Target, the trp operon repressor from Acinetobacter: MDKTLAHDQLIARLCNIQDPKEMSWLLQQLLTQAEIEDVIDRVRIYTTLANTKSSQRDISKKLQVSITKVTRGAANLHNTEVNAYFSKHFELS
Starting binder, a 70-residue minibinder: NKLEKALKNPKFRIFYGLLVAIIDAAKSAGYSNEEIESLIDEIMEYIVPFFDDDEILEVLVEEVFEYLDQ

Modelled complex:
């Protein structure tokens, strides 16, 4: 099974899962616990950056994540499509 | 140690020197530390691609903000 086929089948399966418990279970099989935490922290970082104007140090302290992750997240949000996505689909509360 | 490793990296030395010069100039021009931090945050976002090693990037960010807070 080549990487392109594996990628396409994974994306197709993710698009067709409608049960949150199944989605969470599948991600827990595919990712280590550390990788899951990193993904969750990235969502928290992007959502905070897209919806507030806090300094990077304030965000790092509030979320208890490394400053470099906040800085890299902020760099990625120069892509306005990424910024709009997290502003639209995620909420801080 | 992390600082010794970072000081050997030419990109660290270049960007640290540039950011300190920007801080000094902005303080001389009368900008507040809050205004300068906002500027440093913005600049950091553009220099991130020059650093593959997050340990060196972390030292850069820490040392620059320590300098700002003096």
């Amino acid at each position: 099974m080549d990487k392109t086929l594996a990628h396409d089948q994974l994306i197709a399966r993710l698009c067709n899962i409608q049960d949150p418990k199944e989605m969470s279970w599948l991600l827990q099989q595919l990712l280590t616990q550390a990788e899951i935490e990193d993904v969750i922290d990235r969502v928290r970082i992007y959502t905070t950056l897209a919806n507030t104007k806090s300094s990077q140090r304030d965000i790092s302290k509030k979320l208890q994540v490394s400053i470099t992750k906040v800085t890299r997240g902020a760099a990625n949000l120069h892509n306005t499509e990424v910024n709009a996505y997290f502003s639209k689909h995620f909420e801080l509360s | 140690n992390k600082l010794e490793k970072a000081l050997k990296n030419p990109k660290f030395r270049i960007f640290y020197g540039l950011l300190v010069a920007i801080i000094d100039a902005a303080k001389s021009a009368g900008y507040s530390n809050e205004e300068i931090e906002s500027l440093i945050d913005e600049i950091m976002e553009y220099i991130v691609p020059f650093f593959d090693d997050d340990e060196i990037l972390e030292v850069l960010v820490e040392e620059v903000f320590e300098y700002l807070d003096q």

The trp repressor is a DNA-binding protein that shuts down tryptophan synthesis genes when tryptophan is plentiful. The site considered here is mostly helical: Q56, R57, I67, T68, K69, T71, R72, A74, A75 and H78 lie in helices, with S55 and S66 in loops. It mixes positive charge (R57, K69, R72), small polar groups (the serines and threonines) and a nonpolar patch around A74 and A75.

The starting binder meets this site with its third and fourth helices. On the third, E37 pairs with R57, D41 hydrogen-bonds to Q56, E45 reaches Q56 and H78 while covering A74 and A75, and V48 lies against T71, R72 and A75. On the fourth, D54 forms a salt bridge with R72, L57 and E58 cover T68, V61 meets I67, and F65 and D69 both engage R57.

Every structure and every verdict on binding below comes from computation, not from an experiment. Each variant is compared with the baseline, the best design up to that point.

**Trial 1: D41→I + D54→F + F65→L**

The D41→I + D54→F + F65→L variant looks, by prediction, like a much worse binder than the baseline. In the baseline, D41 hydrogen-bonds to Q56 through both its side chain and its backbone; I41 only rests against Q56. F54 spreads over T68, K69 and R72 but gives up the salt bridge with R72, and L65 has only marginal contact with R57 and I67. A likely reason is that two acids became nonpolar side chains beside polar and positively charged target residues. The baseline stays as it was.

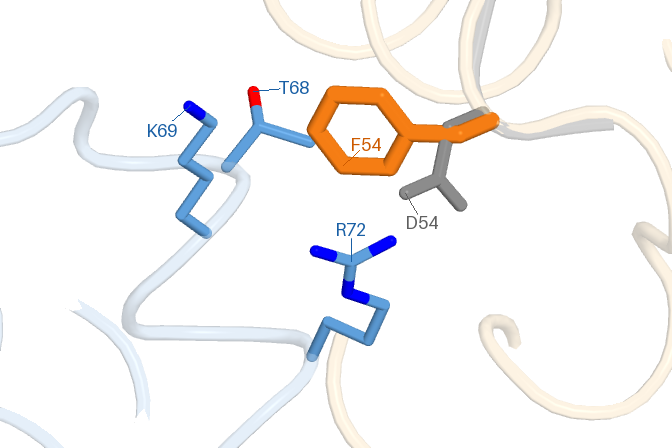
Close-up of D54→F, with the old side chain in gray, the new one in orange and the target's T68, K69 and R72 in blue. In every panel, a dashed line is a polar contact in that particular model; the text counts only contacts that most of the models share.

**Trial 2: E37→Y + M44→A + F65→L**

E37→Y + M44→A + F65→L is classified as affinity-reducing in the computed ranking, by a plain margin. E37, on the third helix, holds the target's R57 through a salt bridge and touches S55. Y37 carries no charge to offer R57 and lies on R72 instead. M44 and A44 both sit at the edge of the contact area, while L65 moves from R57 to T71. The whole binder is posed differently, so the comparison is loose, but losing the acid at 37 may contribute. The baseline is unchanged.

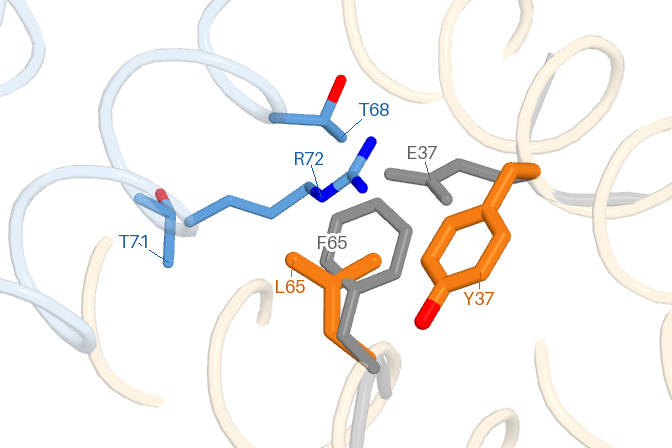
Close-up of E37→Y and F65→L near the target's T68, T71 and R72.

**Trial 3: E37→D + V48→D + F65→W**

The predicted outcome of E37→D + V48→D + F65→W for engagement of the target is a large loss. D37 keeps the salt bridge with R57 but no longer touches S55. W65 still covers R57 and adds I67. The sharpest change is at 48, on the third helix, where valine lies against T71, R72 and A75: D48 gains a salt bridge with R72 but leaves T71 and A75. Perhaps a charged group is a poor replacement for a nonpolar one here. E45 and Y46 also lose their contact with H78. The baseline carries on.

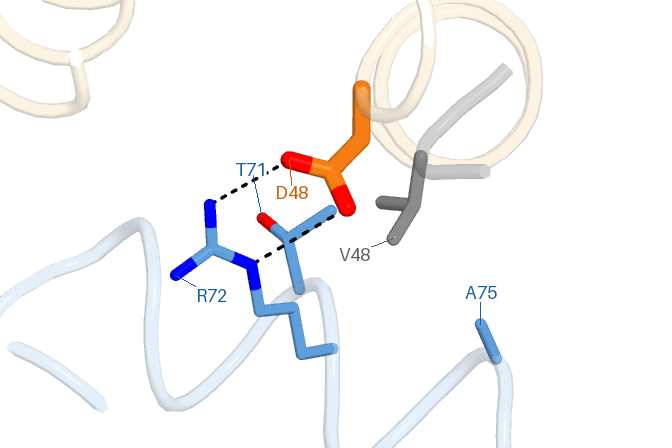
Close-up of V48→D near the target's T71, R72 and A75.

**Trial 4: D54→R + L57→I + L68→N**

It seems that D54→R + L57→I + L68→N, when placed in the baseline, is strongly unfavorable to predicted binding. All three sit on the fourth helix. D54 pairs with R72, L57 covers T68, and L68 only grazes R57. The model doesn't settle on a placement for the variant, so its new contacts can't be read. The plainest suspect is R54, which would put a positive charge where the target already has R72, though the other two substitutions could share the blame. The baseline is kept.

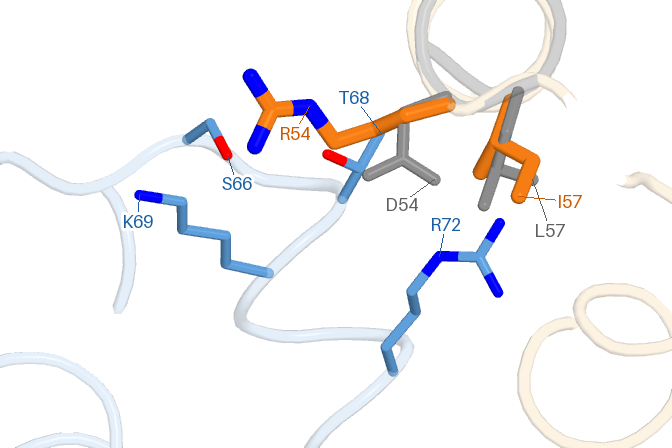
Close-up of D54→R and L57→I near the target's S66, T68, K69 and R72.

**Trial 5: D41→H + F51→D + D54→S**

It seems that the D41→H + F51→D + D54→S variant binds the target far less strongly than the baseline, as predicted. D41 supplies the hydrogen bonds to Q56 and D54 the salt bridge with R72. F51, in the loop between the third and fourth helices, reaches R72 through its backbone, so its side chain's role isn't clear from the contacts. The variant has no reliable pose. One probable factor is that serine has no charge with which to hold R72. Nothing is carried forward.

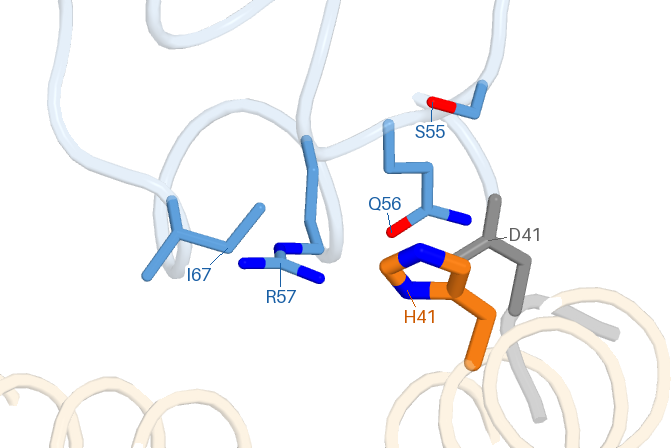
Close-up of D41→H near the target's S55, Q56, R57 and I67.

**Trial 6: E45→A + E58→R + F65→E**

The E45→A + E58→R + F65→E variant looks, in the model, like a much worse binder than the baseline. E45 bonds to Q56 and H78 and covers A74 and A75. A45 keeps A75 and H78 but loses the hydrogen bonds and A74, perhaps because so small a side chain covers less. R58 still lies on T68, and E65 even gains a salt bridge with R57. That extra charge pairing evidently isn't enough to rescue the combination. The baseline remains in place.

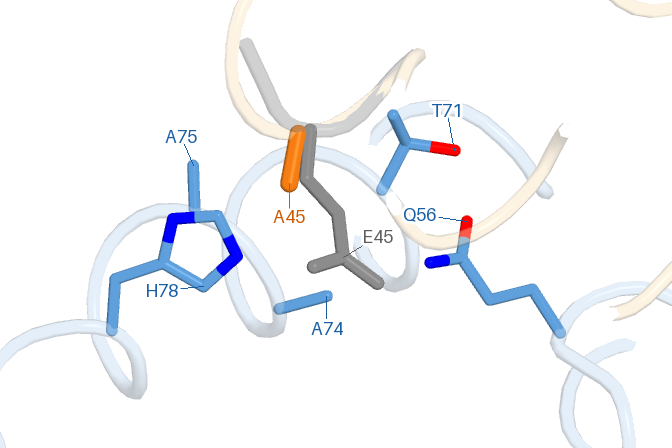
Close-up of E45→A near the target's Q56, T71, A74, A75 and H78.

**Trial 7: S28→K + L57→H + E58→D**

S28→K + L57→H + E58→D is classified as affinity-enhancing by the prediction, a plain gain. Residue 28, on the second helix, has no steady contact with the target before or after. On the fourth helix, L57 merely covers T68, while H57 hydrogen-bonds to it and also touches T71. E58 rests on T68; D58 hydrogen-bonds to it through both side chain and backbone. The likely benefit is polar side chains meeting a polar threonine, though the two positions can't be separated. All three substitutions enter the baseline.

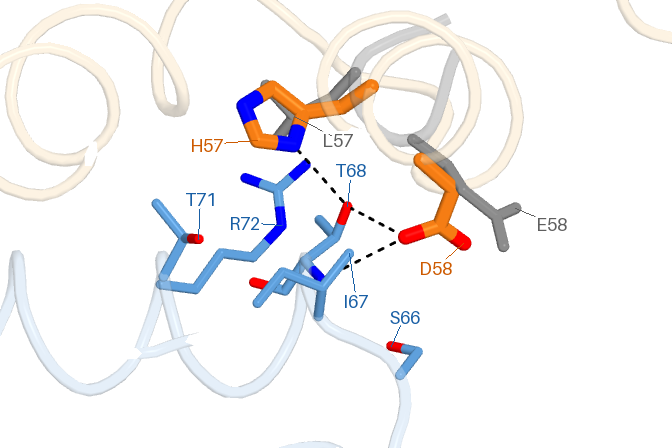
Close-up of L57→H and E58→D near the target's S66, I67, T68, T71 and R72.

**Trial 8: D54→E + D58→P + D69→E**

The predicted outcome of D54→E + D58→P + D69→E for engagement of the target is essentially no change. E54 keeps the salt bridge with R72, and E69, near the end of the fourth helix, keeps the one with R57. P58 is the bigger departure: it gives up every hydrogen bond D58 makes to T68 and lies on I67 instead. H57 also gains I67, and V61 gains R57. Preserved charge at 54 and 69 may help explain the level result. With no gain predicted, the baseline keeps its three aspartates.

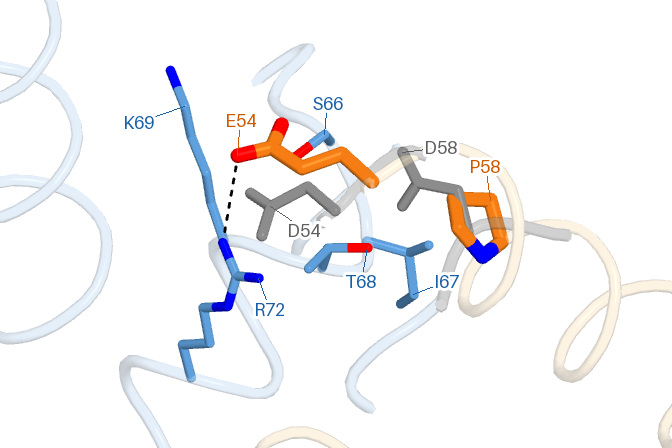
Close-up of D54→E and D58→P near the target's S66, I67, T68, K69 and R72.

**Trial 9: M44→G + Y46→F + D58→N**

It seems that M44→G + Y46→F + D58→N, when placed in the baseline, is unfavorable to predicted binding, by a plain margin. N58 keeps the backbone hydrogen bond to T68 but loses those made by the aspartate side chain. Y46 touches H78 at the edge of the site; F46 does not, and E45 loses its packing against H78 too. G44, like M44, barely reaches T71. Glycine is flexible and tends to weaken a helix, which may matter here, but the contacts don't single out one cause. The baseline is retained.

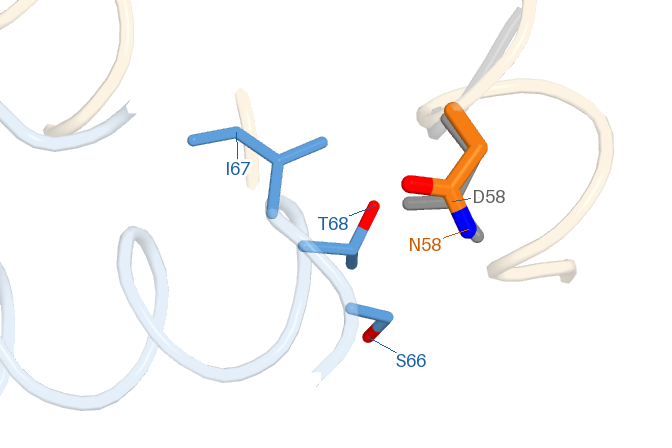
Close-up of D58→N near the target's S66, I67 and T68.

**Trial 10: D41→V + D54→Q + V61→T**

It seems that the D41→V + D54→Q + V61→T variant binds far less strongly than the baseline, according to the model. The baseline has D41 bonded to Q56, D54 paired with R72 and resting on T68, and V61 against I67. No trustworthy pose emerges for the variant, so what the new side chains do is unknown. A fair inference is that valine cannot replace the hydrogen bonds made by the aspartate side chain at 41. The baseline is untouched.

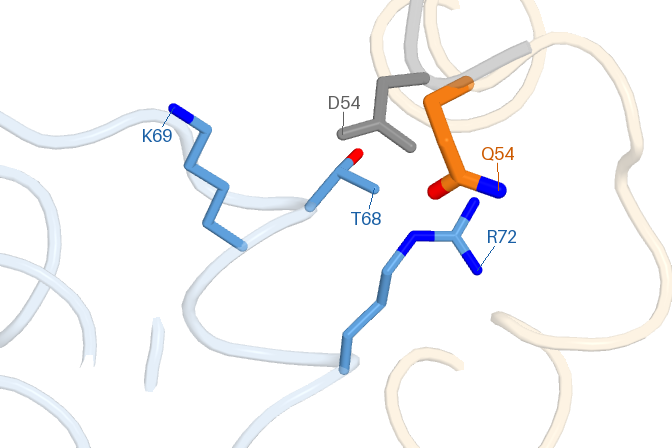
Close-up of D54→Q near the target's T68, K69 and R72.

**Trial 11: Y46→Q + D58→Q + V61→I**

The Y46→Q + D58→Q + V61→I variant looks like a much worse binder than the baseline, again by prediction. Q46 loses Y46's contact with H78. Q58 makes none of D58's hydrogen bonds to T68 and lies against Q56 and T71 instead. I61 actually touches more than V61 does, adding T68 and T71 to I67. The binder has also shifted as a whole, so these contacts belong to a different arrangement, and they don't show which substitution drives the drop. The baseline holds.

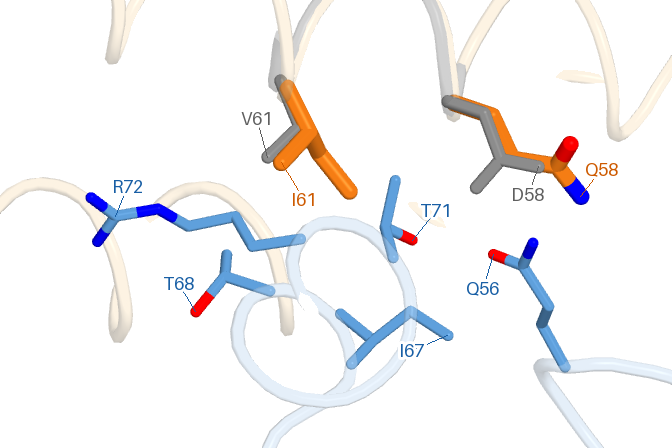
Close-up of D58→Q and V61→I near the target's Q56, I67, T68, T71 and R72.

**Trial 12: E37→N + E45→K + F65→L**

E37→N + E45→K + F65→L is classified as strongly affinity-reducing in the computed ranking. N37 still hydrogen-bonds to R57, but the salt bridge and the contacts with S55 are gone. K45 continues to cover A74 and A75 without reaching Q56 or H78, and Y46 leaves H78 as well. L65 stays on R57. Part of the loss may come from replacing a charged partner for R57 with a neutral one, although K45 changes at the same time. The baseline goes on unaltered.

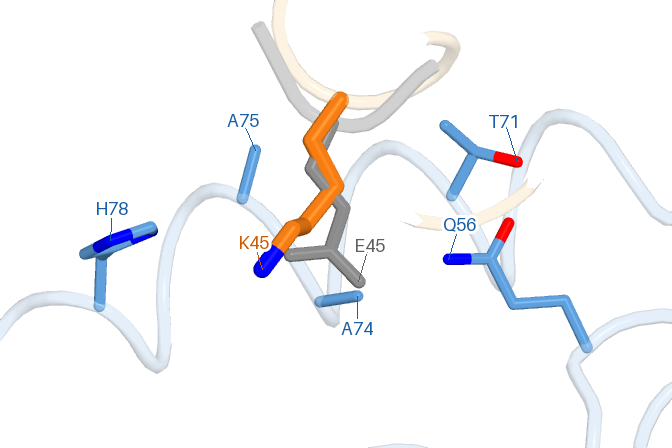
Close-up of E45→K near the target's Q56, T71, A74, A75 and H78.

**Trial 13: E37→D + D41→P + E45→R**

The predicted outcome of E37→D + D41→P + E45→R for engagement of the target is a large loss. These positions run along the third helix, where the baseline holds S55 and R57 with E37, Q56 with D41, and the A74, A75 and H78 patch with E45. The variant gives no dependable pose to compare. Proline commonly disrupts a helix when placed inside one, so P41 is a reasonable suspect, but not a proven one. The baseline stands.

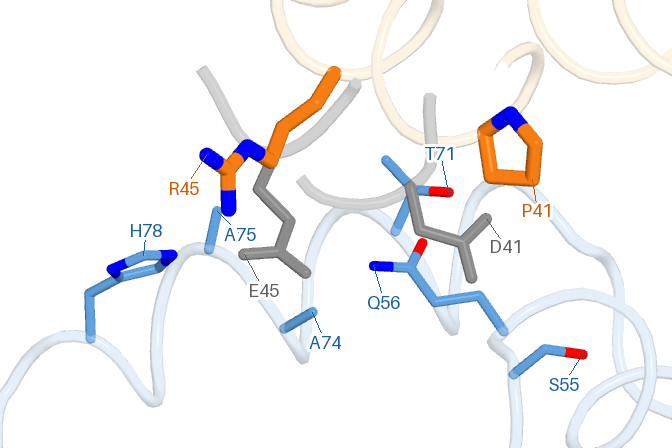
Close-up of E45→R and D41→P near the target's S55, Q56, T71, A74, A75 and H78.

**Trial 14: D41→E + D54→K + D58→Q**

It seems that D41→E + D54→K + D58→Q, when placed in the baseline, is very unfavorable to predicted binding. E41 keeps the hydrogen bonds around Q56 and adds others, including one to the backbone of R57. The fourth helix fares differently: K54 touches R72 without a salt bridge, and Q58 only rests on T68. H57 also turns its hydrogen bond from T68 to R72. The likeliest problem is K54, whose positive charge faces another on R72. The baseline persists.

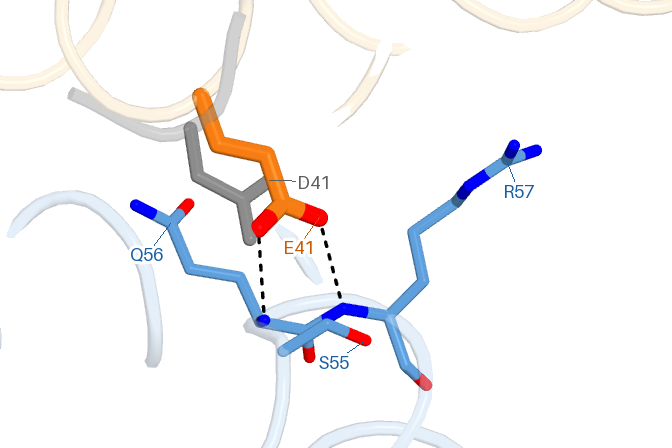
Close-up of D41→E near the target's S55, Q56 and R57.

**Trial 15: D41→L + M44→Y + D69→E**

It seems that the D41→L + M44→Y + D69→E variant binds the target much less strongly than the baseline, in the model's estimate. D41 is bonded to Q56, M44 sits at the fringe near T71, and D69 pairs with R57. The new pose is too uncertain to interpret. E69 retains the negative charge, so L41 is the more natural suspect, since leucine's side chain cannot hydrogen-bond to Q56. The larger Y44 can't be excluded. The baseline is the same as before.

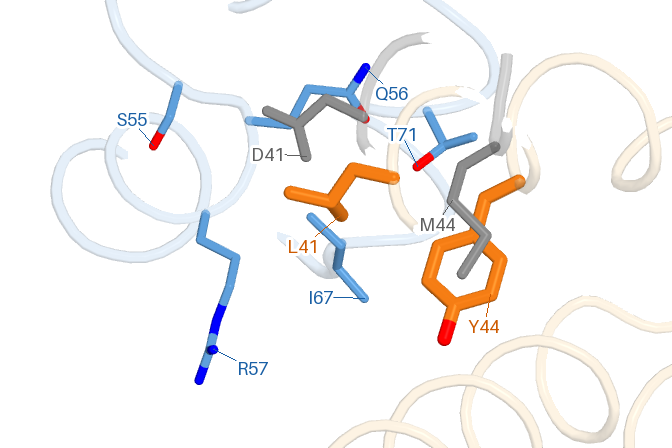
Close-up of D41→L and M44→Y near the target's S55, Q56, R57, I67 and T71.

**Trial 16: D41→L + D58→Q + D69→Y**

The D41→L + D58→Q + D69→Y variant looks like a much worse binder than the baseline, as computed. Three aspartates go at once: the one bonded to Q56, the one bonded to T68 and the one paired with R57. The prediction offers no firm placement for their replacements. All three new side chains are uncharged, which probably suits a site containing R57 and R72 less well, but the individual shares can't be separated. The baseline is left alone.

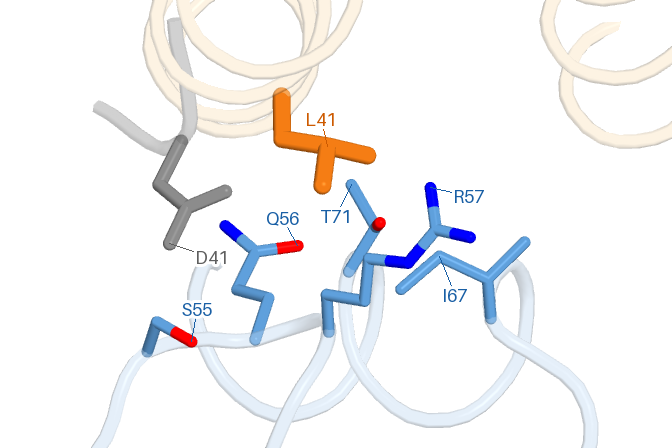
Close-up of D41→L near the target's S55, Q56, R57, I67 and T71.

**Trial 17: P10→E + E45→V + V61→A**

P10→E + E45→V + V61→A is classified as affinity-enhancing by the prediction, a plain gain. Residue 10 has no steady contact with the target in either form. V45 drops E45's hydrogen bonds to Q56 and H78 yet still covers A74, A75 and H78, and a nonpolar side chain plausibly suits the two alanines. A61 is smaller than V61 but still meets I67. Elsewhere, D58 gains a hydrogen bond to S66 and F65 gains I67. No single substitution can be credited. All three join the baseline.

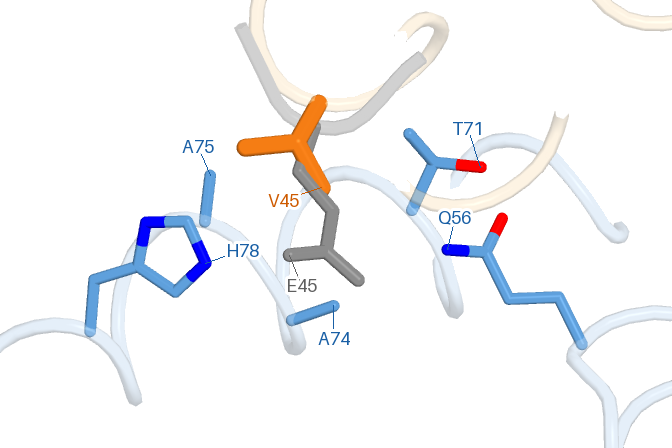
Close-up of E45→V near the target's Q56, T71, A74, A75 and H78.

**Trial 18: D41→N + H57→M + D58→E**

The predicted outcome of D41→N + H57→M + D58→E for engagement of the target is a large loss. The baseline now has D41 on Q56, H57 on T68, and D58 bonded to both S66 and T68. The variant's pose is not reliable enough to show what replaces them. Methionine is a poor hydrogen-bonding partner, so M57 may cost the bond to T68. N41 and E58 are subtler changes whose effects remain unresolved. The baseline is not replaced.

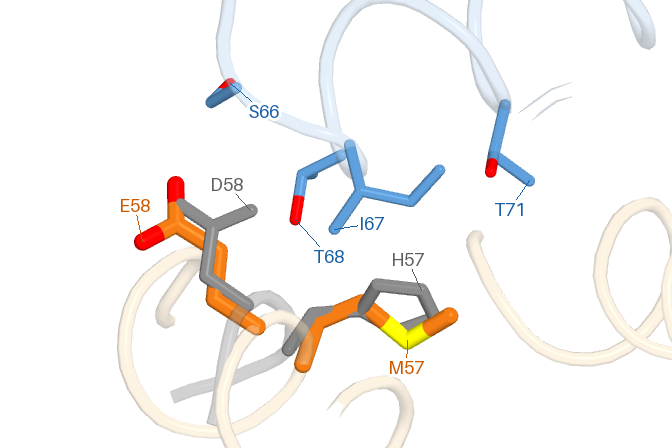
Close-up of D58→E and H57→M near the target's S66, I67, T68 and T71.

**The final design**

The best design overall is the baseline set in Trial 17, which carries S28→K, L57→H, E58→D, P10→E, E45→V and V61→A. It is predicted to bind better than the starting binder, with a confident modelled interface.

Final binder: NKLEKALKNEKFRIFYGLLVAIIDAAKKAGYSNEEIESLIDEIMVYIVPFFDDDEIHDVLAEEVFEYLDQ

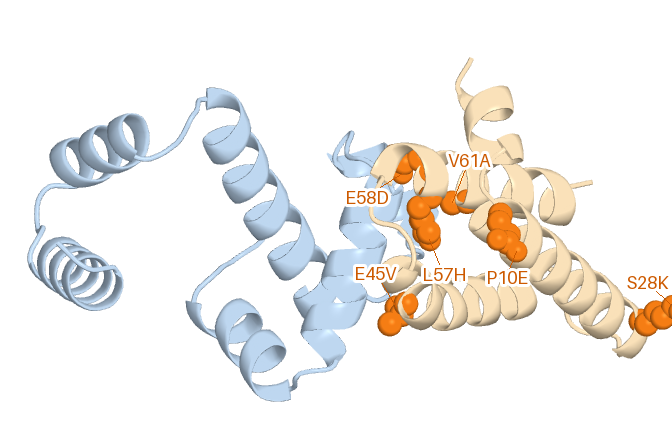
The whole final complex, with the target in pale blue, the binder in pale orange and the side chains that differ from the start as orange spheres.

**What this target wants from a binder**

The predictions favor acids facing the target's arginines. At 54, glutamate keeps the salt bridge with R72 in a variant that holds level, whereas phenylalanine, serine, glutamine, arginine and lysine all appear in large losses. At 69, aspartate or glutamate can pair with R57. At 37, glutamate is the safest choice; even aspartate appears only in losing combinations.

Aspartate at 41 is the steadiest anchor for Q56. Every replacement tried there falls in a large loss, including glutamate, which keeps the hydrogen bonds, though always with other changes alongside.

Near T68, the predictions favor histidine at 57 and aspartate at 58, which hydrogen-bond to it. The case for 58 is softer, because proline there accompanies a level result.

Around A74, A75 and H78, valine at 45 works in the final design. Alanine, lysine and arginine there all come with large losses. Valine at 48 also looks worth keeping, and alanine at 61 is enough to meet I67. Phenylalanine at 65 covers R57 and I67, and none of its replacements appears in a gain.

What the predictions advise against is positive charge at 54, an acid at 48 and proline at 41. Since substitutions were always tried in threes, these are well-supported suspicions, not isolated effects.